Side-chain substitutions in a minibinder against serine acetyltransferase

The surface that the binder covers on this Eubacteriales serine acetyltransferase consists mostly of loops, with a short stretch of strand near the C terminus. It presents hydrophobic side chains alongside asparagines, charged groups and exposed backbone. The binder is an 83-residue protein with three helices. All structures and changes in binding reported here are computed, and none is measured.

Target sequence: MLEINMDHFRLFGNEKIAIRSFKDYRFLYMYCWRKIKAGSRMTLLYKVILKNLRRHYHIEIPYTVEIGEGFSMDHAYDITINSKAIIGKNVTMYKGSTIGCDAKGVPVLGDLVYVGLNATIVGGVRIGNNVLIAANSFVNFNVPSNSVVLGNPGQIHFKENSTKGYLLNIVR

Starting binder sequence: MDKEIQKYLKEYKEMNKESKNGKYGGKDIAKSWQAFFDFDKRRLEKMKKSPTKSKELKRLISEMERDLESDKKFLEKLKKREQ

The predicted pose of the binder on its target:
Amino acid sequence: MLEINMDHFRLFGNEKIAIRSFKDYRFLYMYCWRKIKAGSRMTLLYKVILKNLRRHYHIEIPYTVEIGEGFSMDHAYDITINSKAIIGKNVTMYKGSTIGCDAKGVPVLGDLVYVGLNATIVGGVRIGNNVLIAANSFVNFNVPSNSVVLGNPGQIHFKENSTKGYLLNIVR
Amino acid sequence: MDKEIQKYLKEYKEMNKESKNGKYGGKDIAKSWQAFFDFDKRRLEKMKKSPTKSKELKRLISEMERDLESDKKFLEKLKKREQ
């Protein structure tokens, strides 16, 4: 099943890509992004589209990032991902969130991660599975699976099903 | 909160301190993931042997078993990337 269809499912609750789907710039962005990464013959066109979306919405996700299926952006504006990051399945990034590098490297995120409003994850850190990074949290440490991180500096709390209600339309 | 879960989080924080002090390759993310994978595997085995298990702990055990399967795949990917 194509990654693009899974991204569509995360946004719309179905896998059926229609012309109307491209009116949502969040889907248009990921469609073009995945096509470029796959080496589409239309790469130049998709790059122009993404350049325009970057200028309007300040979404900065290099094509070298590894992103698993079912990636979505909420209120997609001013979202930044470092070029060497690795991101798992069913990840959502909210407005203003950042996955950045520092002297110790670049983050690797597992599956089922919600990166909240203006949250920052930096450095050579491991973020596990089923992790909620709360709004305005700062993370420069490793986070175990099944957690919520709150605050700046971030504090780890165990929570089963921590992303329930935050991650919509999870793909299997 | 379940005492086994509190102990897990406390030991995880100690692992983080060691990671920041360079014991695990900070820029070598695969070694860091391997260390935390091995830690989670050991903690899971101890949790499964606990004589009394709260509902919360039973759920964490189930989640950790699923997580370790997924984490094994991530470890393989990370090791290939560093080759």
């Amino acid at each position: 099943m194509l990654e693009i269809n899974m991204d569509h499912f995360r946004l719309f609750g179905n896998e059926k890509i229609a012309i109307r789907s491209f009116k949502d710039y969040r889907f248009l962005y990921m469609y073009c992004w995945r096509k470029i990464k796959a080496g589409s013959r239309m790469t130049l066109l998709y790059k122009v589209i993404l350049k325009n979306l970057r200028r309007h919405y300040h979404i900065e996700i290099p094509y070298t990032v590894e992103i698993g299926e079912g990636f979505s952006m909420d209120h997609a504006y001013d979202i930044t991902i470092n070029s060497k990051a690795i991101i798992g399945k069913n990840v959502t990034m909210y407005k203003g969130s950042t996955i950045g590098c520092d002297a110790k490297g670049v983050p690797v995120l597992g599956d089922l991660v919600y990166v909240g409003l203006n949250a920052t994850i930096v450095g050579g850190v491991r973020i596990g599975n089923n992790v909620l990074i709360a709004a305005n949290s700062f993370v420069n440490f490793n986070v175990p699976s099944n957690s919520v991180v709150l605050g700046n500096p971030g504090q780890i709390h165990f929570k089963e099903n921590s992303t329930k209600g935050y991650l919509l339309n999870i793909v299997r | 909160m379940d005492k086994e879960i509190q102990k897990y989080l406390k030991e995880y924080k100690e692992m983080n301190k060691e990671s920041k002090n360079g014991k695990y390759g900070g820029k070598d993310i695969a070694k860091s993931w391997q260390a935390f994978f091995d830690f989670d595997k050991r903690r899971l085995e101890k949790m499964k042997k606990s004589p009394t298990k709260s509902k919360e702990l039973k759920r964490l055990i189930s989640e950790m078993e699923r997580d370790l399967e997924s984490d094994k795949k991530f470890l393989e990917k990370l090791k290939k990337r560093e080759q």

Each mutant is compared with the parent sequence, the best design up to that point. Its substitutions are carried forward only if it improves on that parent.

The pair p.Ile5Tyr and p.Tyr12Leu gives a far worse predicted binder, with no reliable bound structure. In the parent's first helix, Ile5 rests against target Phe158, while Tyr12 hydrogen-bonds to target Arg126 and covers target Asn142, Val143 and Pro144. Leucine lacks both the ring and the hydroxyl, and tyrosine may crowd position 5, but the two effects cannot be separated.

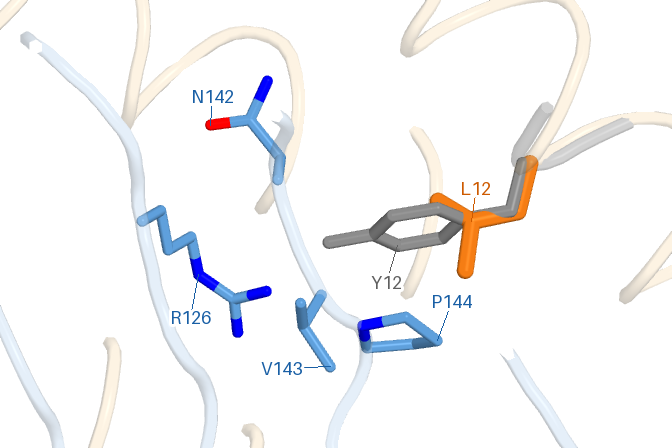
Binder p.Tyr12Leu overlaid on the parent pose near target Arg126 and Asn142 to Pro144, with the old side chain gray, the new one orange and target residues blue. Only one of the repeated predictions is pictured each time, with dashes for its possible hydrogen bonds; a bond that most other predictions lack is treated as absent in the text.

With p.Tyr8Ile and p.Asn16His, predicted binding deteriorates sharply, and the binder's placement is uncertain. Both positions lie in the first helix, where Tyr8 lies against target Pro144 and Asn16 touches target Phe141 and hydrogen-bonds to Asn142. Losing a ring that suits proline, or an amide that suits asparagine, could each be responsible.

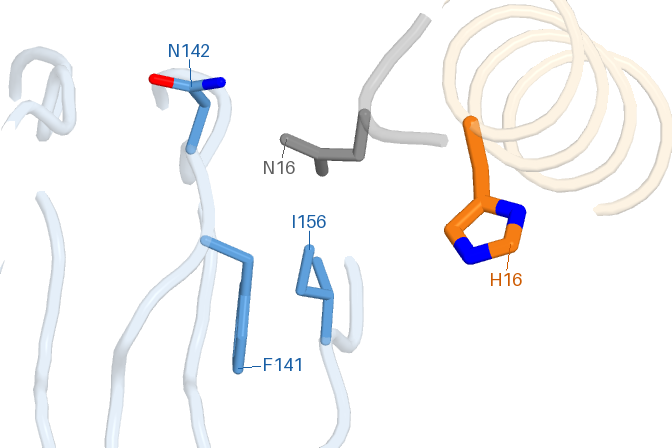
Binder p.Asn16His overlaid on the parent pose near target Phe141 and Asn142.

The p.Ile5Met mutant shows essentially no change in computed affinity. Methionine touches target Phe158 as isoleucine does, suggesting that either aliphatic chain serves here. Nearby contacts rearrange without net benefit, with binder Tyr8 moving from target Pro144 to Phe158.

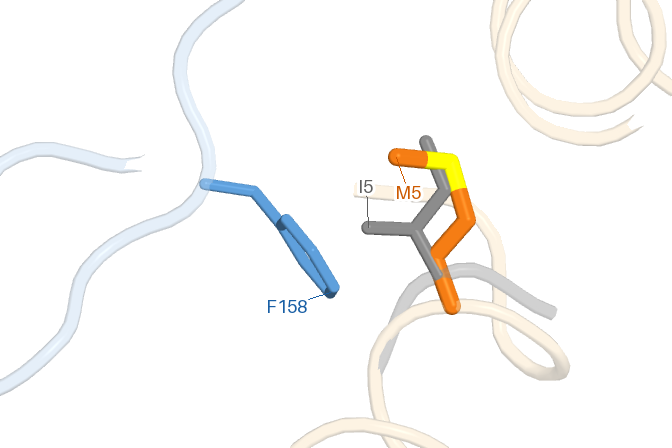
Binder p.Ile5Met beside target Phe158.

When p.Lys27Ala and p.Lys77Met are introduced, the modelled complex is about as tight as before. Lys27, in a binder loop, gives up a hydrogen bond to the backbone of target Ala103 and most of its contact with target Lys104. In the third helix, methionine replaces a salt bridge to target Glu66 with a glancing contact on target Ile86. Neither lysine appears essential, perhaps because exposed polar pairings compete with water.

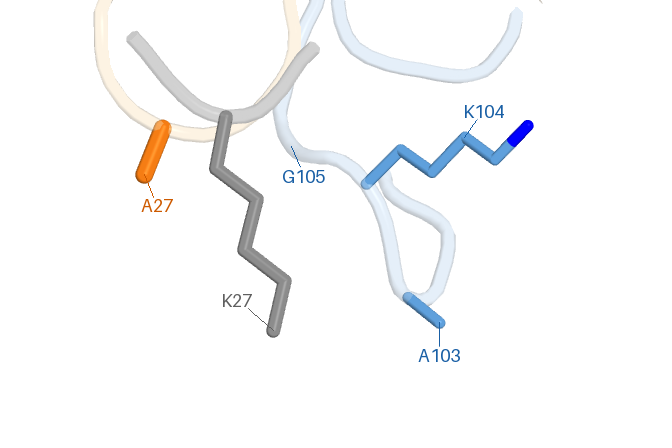
Binder p.Lys27Ala near target Ala103, Lys104 and Gly105.

The substitution p.Phe36Asn yields a much poorer predicted binder that finds no dependable pose. Phe36 projects from the second helix onto target Arg126 and Asn142. A small polar amide probably cannot replace the broad face that the ring offers them.

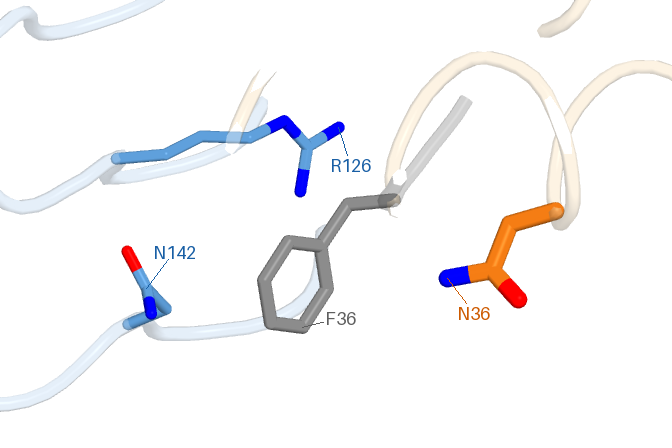
Binder p.Phe36Asn overlaid on the parent pose near target Arg126 and Asn142.

For p.Trp33Phe, predicted binding falls steeply, again without a trustworthy complex. Trp33, one turn from Phe36, spans target Val108 and Arg126. Since phenylalanine is also aromatic, the size or shape of the indole seems to matter.

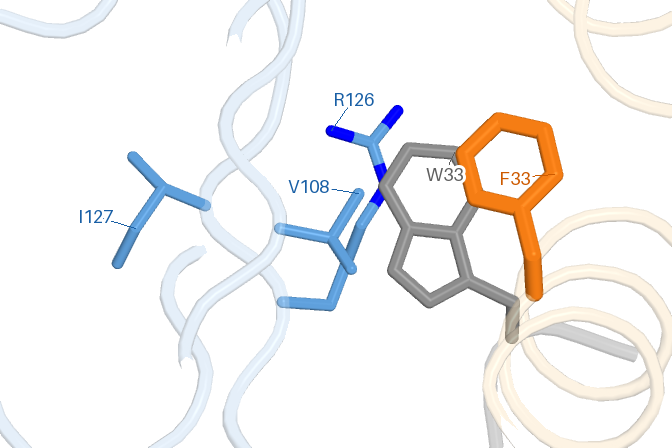
Binder p.Trp33Phe near target Val108, Arg126 and Ile127.

The p.Lys27Tyr mutant suffers a large loss in computed affinity and cannot be placed with confidence. Alanine is tolerated at this loop position, so losing the lysine's contacts with target Ala103 and Lys104 is an unlikely cause. More plausibly, the bulky ring crowds the target or disturbs the binder's loop.

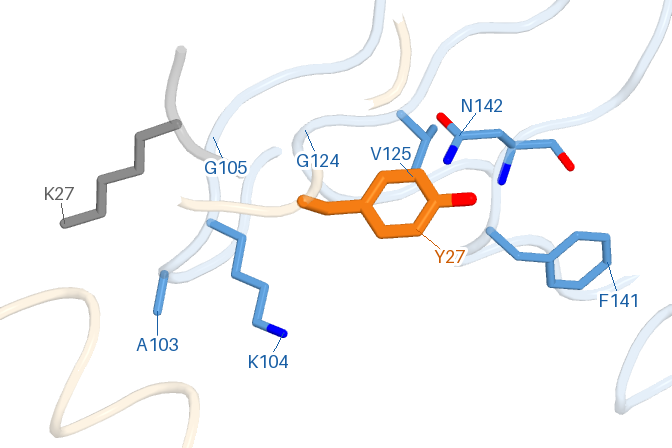
Binder p.Lys27Tyr overlaid on the parent pose near target Ala103 to Gly105, Gly124 and Phe141.

When p.Asn16Tyr and p.Leu60Glu are combined, the predicted complex is far weaker and its geometry unresolved. Tyrosine is much larger than the amide that bonds to target Asn142. In the third helix, glutamate puts a charge where leucine meets the nonpolar ring of target Phe158. Either could be damaging.

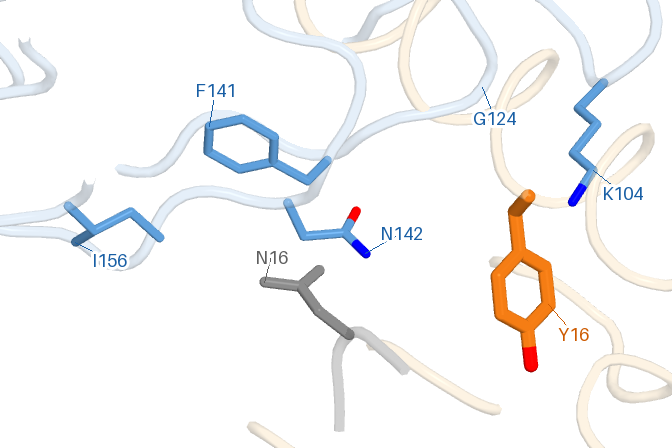
Binder p.Asn16Tyr overlaid on the parent pose near target Phe141 and Asn142.

The substitution p.Ile29Gln gives a better predicted binder. In the second helix, isoleucine contacts target Val108, whereas glutamine hydrogen-bonds to the backbone of target Val106 and lies against Gly124. Its amide probably satisfies a backbone group that a hydrocarbon cannot. Elsewhere, binder Lys13 gains a hydrogen bond to the backbone of target Ile156, while binder Asn16 and Asp67 each lose one. This mutant becomes the parent sequence.

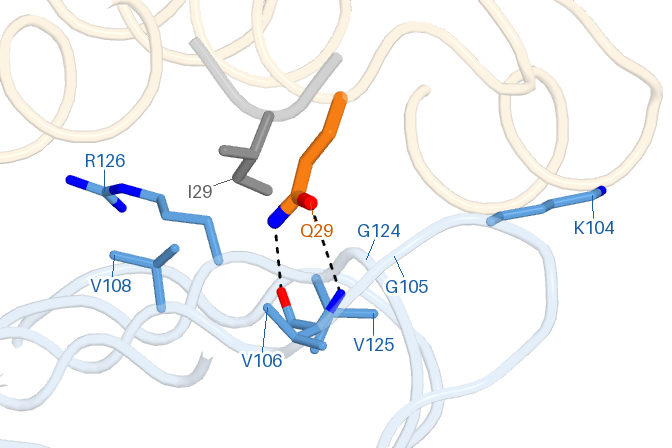
Binder p.Ile29Gln near target Val106, Val108 and Gly124.

Relative to the new parent, predicted binding deteriorates greatly with p.Tyr8Lys and p.Leu60Lys, and no convincing pose emerges. Charged chains replace the residues that cover target Pro144 and Phe158. Those nonpolar surfaces presumably prefer nonpolar partners, although the individual contributions are unknown.

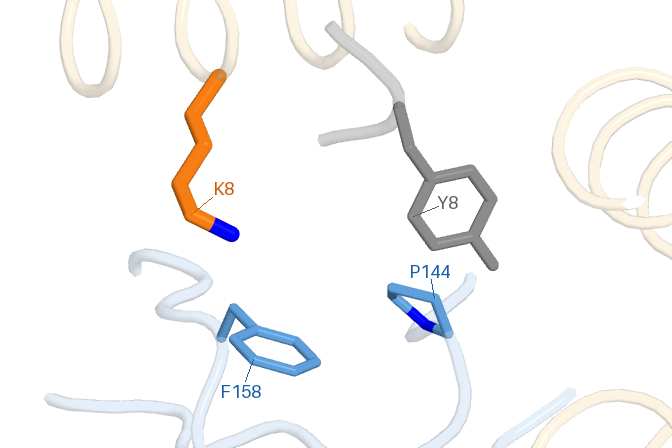
Binder p.Tyr8Lys overlaid on the parent pose near target Pro144 and Phe158.

The mutant carrying p.Leu60Tyr and p.Arg81Glu shows a large loss in expected affinity. Tyrosine keeps the contact with target Phe158. At the end of the third helix, however, Arg81 in the parent forms a salt bridge with target Glu66, bonds to the backbone of Lys84 and touches Ile86. Glutamate loses all of these and sets a like charge beside Glu66. Repulsion is a plausible cause, though the larger ring at position 60 may share the blame.

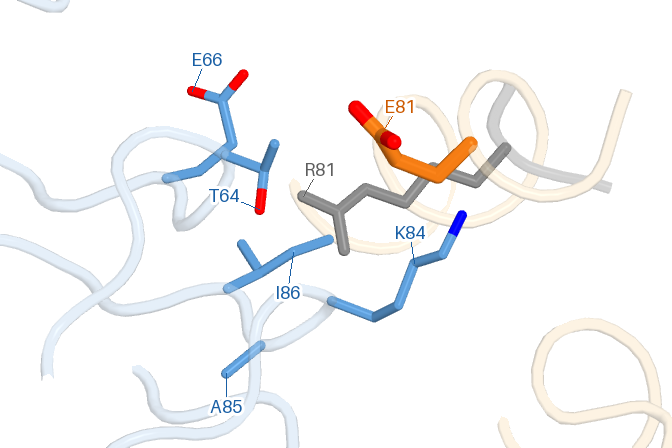
Binder p.Arg81Glu near target Glu66, Lys84 and Ile86.

When p.Glu56Tyr is introduced, the modelled complex is weaker. Glu56, in the third helix, touches target Phe158 and sits close to the like charge of target Glu160. Tyrosine removes that charge but contacts Glu160 instead of Phe158, so the lost packing may outweigh any electrostatic relief.

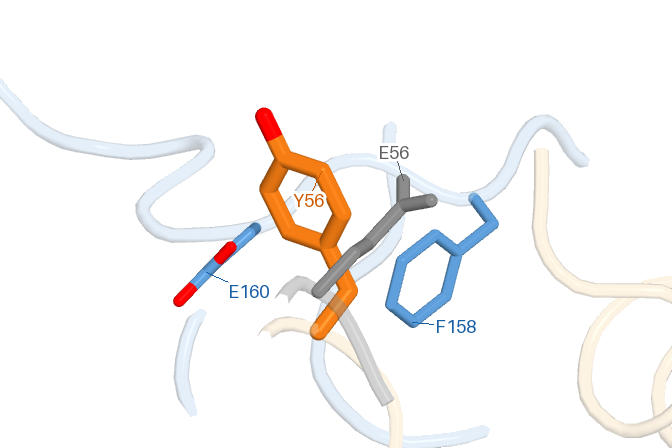
Binder p.Glu56Tyr near target Phe158 and Glu160.

Together, p.Ser70Val and p.Phe74His make a better predicted binder. In the third helix, serine only grazes target Asp111 and Asn129, whereas valine settles against Asn129. Histidine keeps only Gly110 of the phenylalanine's target partners, giving up Ile86, Gly88 and Val108. Binder Leu78 now reaches target Val108, and binder Asp67 and Arg81 gain hydrogen bonds to target Asn146 and the Thr64 backbone, respectively. The helix may be seated better, but neither substitution can be credited alone. Both enter the parent sequence.

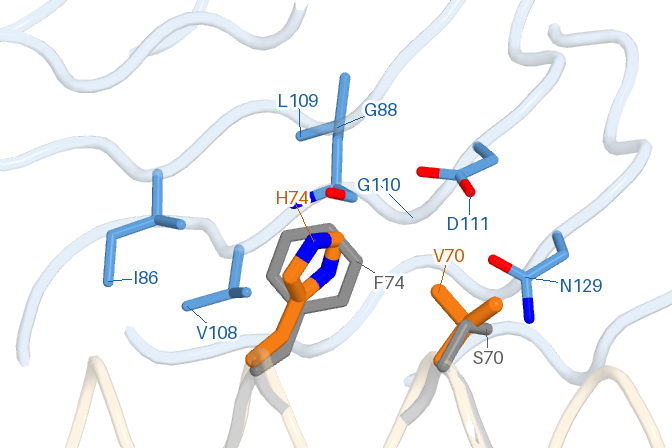
Binder p.Ser70Val and p.Phe74His near target Ile86, Val108, Gly110 and Asn129.

With p.Leu78Val, predicted binding persists roughly unchanged. Leucine, late in the third helix, rests on target Val108, while the shorter valine only brushes Val108 and Ile86. Close packing here seems to contribute little.

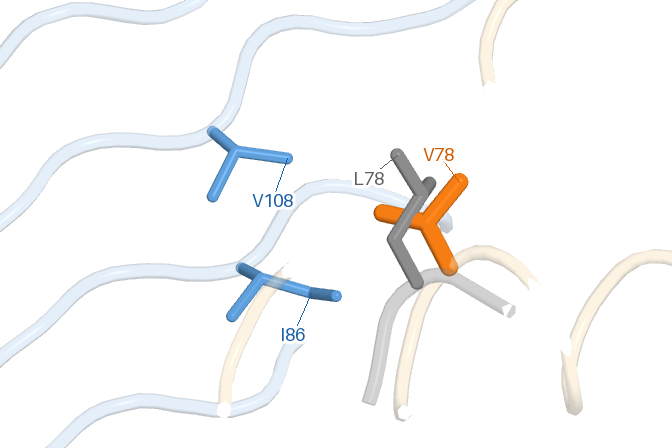
Binder p.Leu78Val near target Ile86 and Val108.

The mutant with p.Asn16Gln and p.Asp71Leu shows a severe loss in computed affinity and has no reliable binding mode. Glutamine lengthens the side chain that bonds to the backbone of target Asn142. Leucine, in the third helix, can form neither the aspartate's salt bridge with target Arg126 nor its hydrogen bond with target Asn129. Either change could undo a closely fitted polar contact.

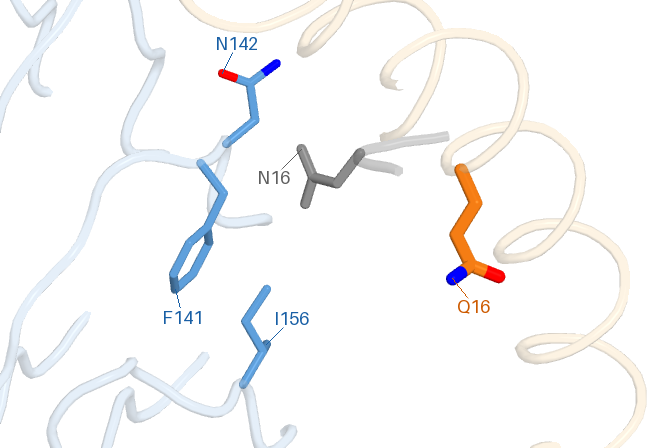
Binder p.Asn16Gln overlaid on the parent pose near target Phe141 and Asn142.

When p.Tyr12Phe and p.Gly22Ser are introduced, the predicted complex is weaker. Phenylalanine still covers target Asn142 to Pro144 but has no hydroxyl to bond with target Arg126. Ser22, in a binder loop, adds a backbone hydrogen bond to target Lys104 where glycine has no steady contact. The missing hydroxyl may be the cost, although replacing glycine could also strain the loop.

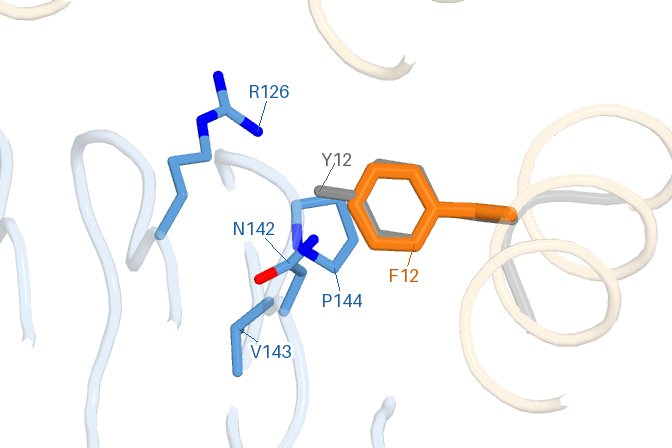
Binder p.Tyr12Phe near target Arg126 and Asn142 to Pro144.

The substitution p.Gln6Lys makes no appreciable difference to predicted binding. Neither side chain makes a lasting contact with the target from this first-helix position, which probably explains the tolerance.

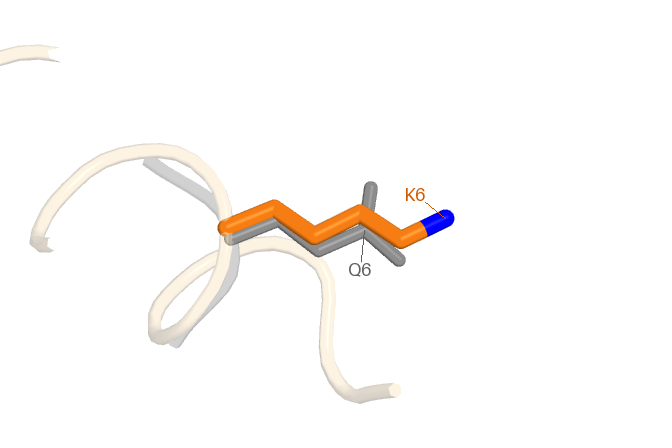
Binder p.Gln6Lys, with no target residue close enough to be drawn.

With p.Tyr12Phe and p.Asp40Leu, predicted binding deteriorates. The ring at position 12 again keeps its packing but loses its hydrogen bond to target Arg126. In the second helix, Asp40 forms a salt bridge with the same arginine, which leucine scarcely reaches. Both mutants containing Phe12 fare worse, which points to the hydroxyl, though neither isolates it.

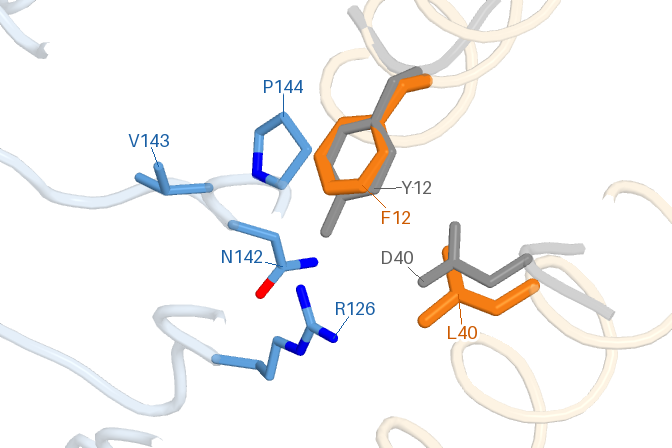
Binder p.Tyr12Phe and p.Asp40Leu near target Arg126 and Asn142 to Pro144.

The best design overall carries p.Ile29Gln, p.Ser70Val and p.Phe74His. It is predicted to bind far better than the starting design, through a confidently modelled interface.

Final binder sequence: MDKEIQKYLKEYKEMNKESKNGKYGGKDQAKSWQAFFDFDKRRLEKMKKSPTKSKELKRLISEMERDLEVDKKHLEKLKKREQ

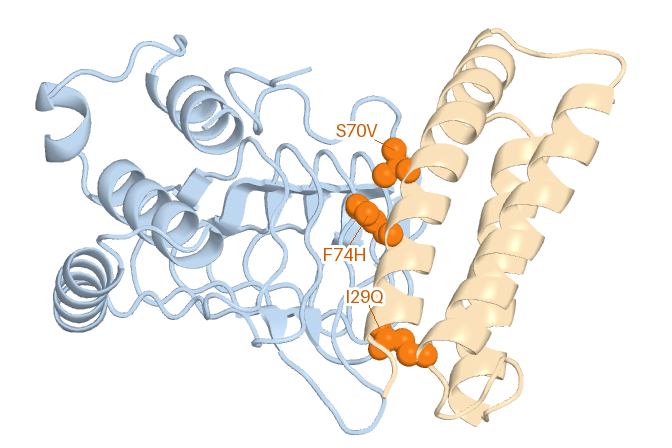
The final complex, with the target pale blue, the binder pale orange and the side chains that differ from the start as orange spheres.

The predictions favor a binder that surrounds target Arg126 with large aromatic residues, Trp33 and Phe36, and with polar partners, Tyr12, Asp40 and Asp71. The evidence is firmest for positions 33 and 36, where single substitutions are costly. They also favor binder Gln29, whose amide reaches the backbone of target Val106, and binder Val70 with His74 beside target Asn129 and Gly110.

Paired substitutions suggest, less directly, keeping binder Tyr8 on target Pro144, Asn16 against target Asn142, Leu60 on target Phe158 and the positive charge of Arg81 near target Glu66. Binder position 5 accepts isoleucine or methionine, and positions 6, 77 and 78 show some latitude. The changes to avoid are smaller side chains at binder positions 33 and 36, tyrosine at 27 or 56 and, more tentatively, charges at 8 or 60, an acid at 81 and the removal of polar groups around target Arg126.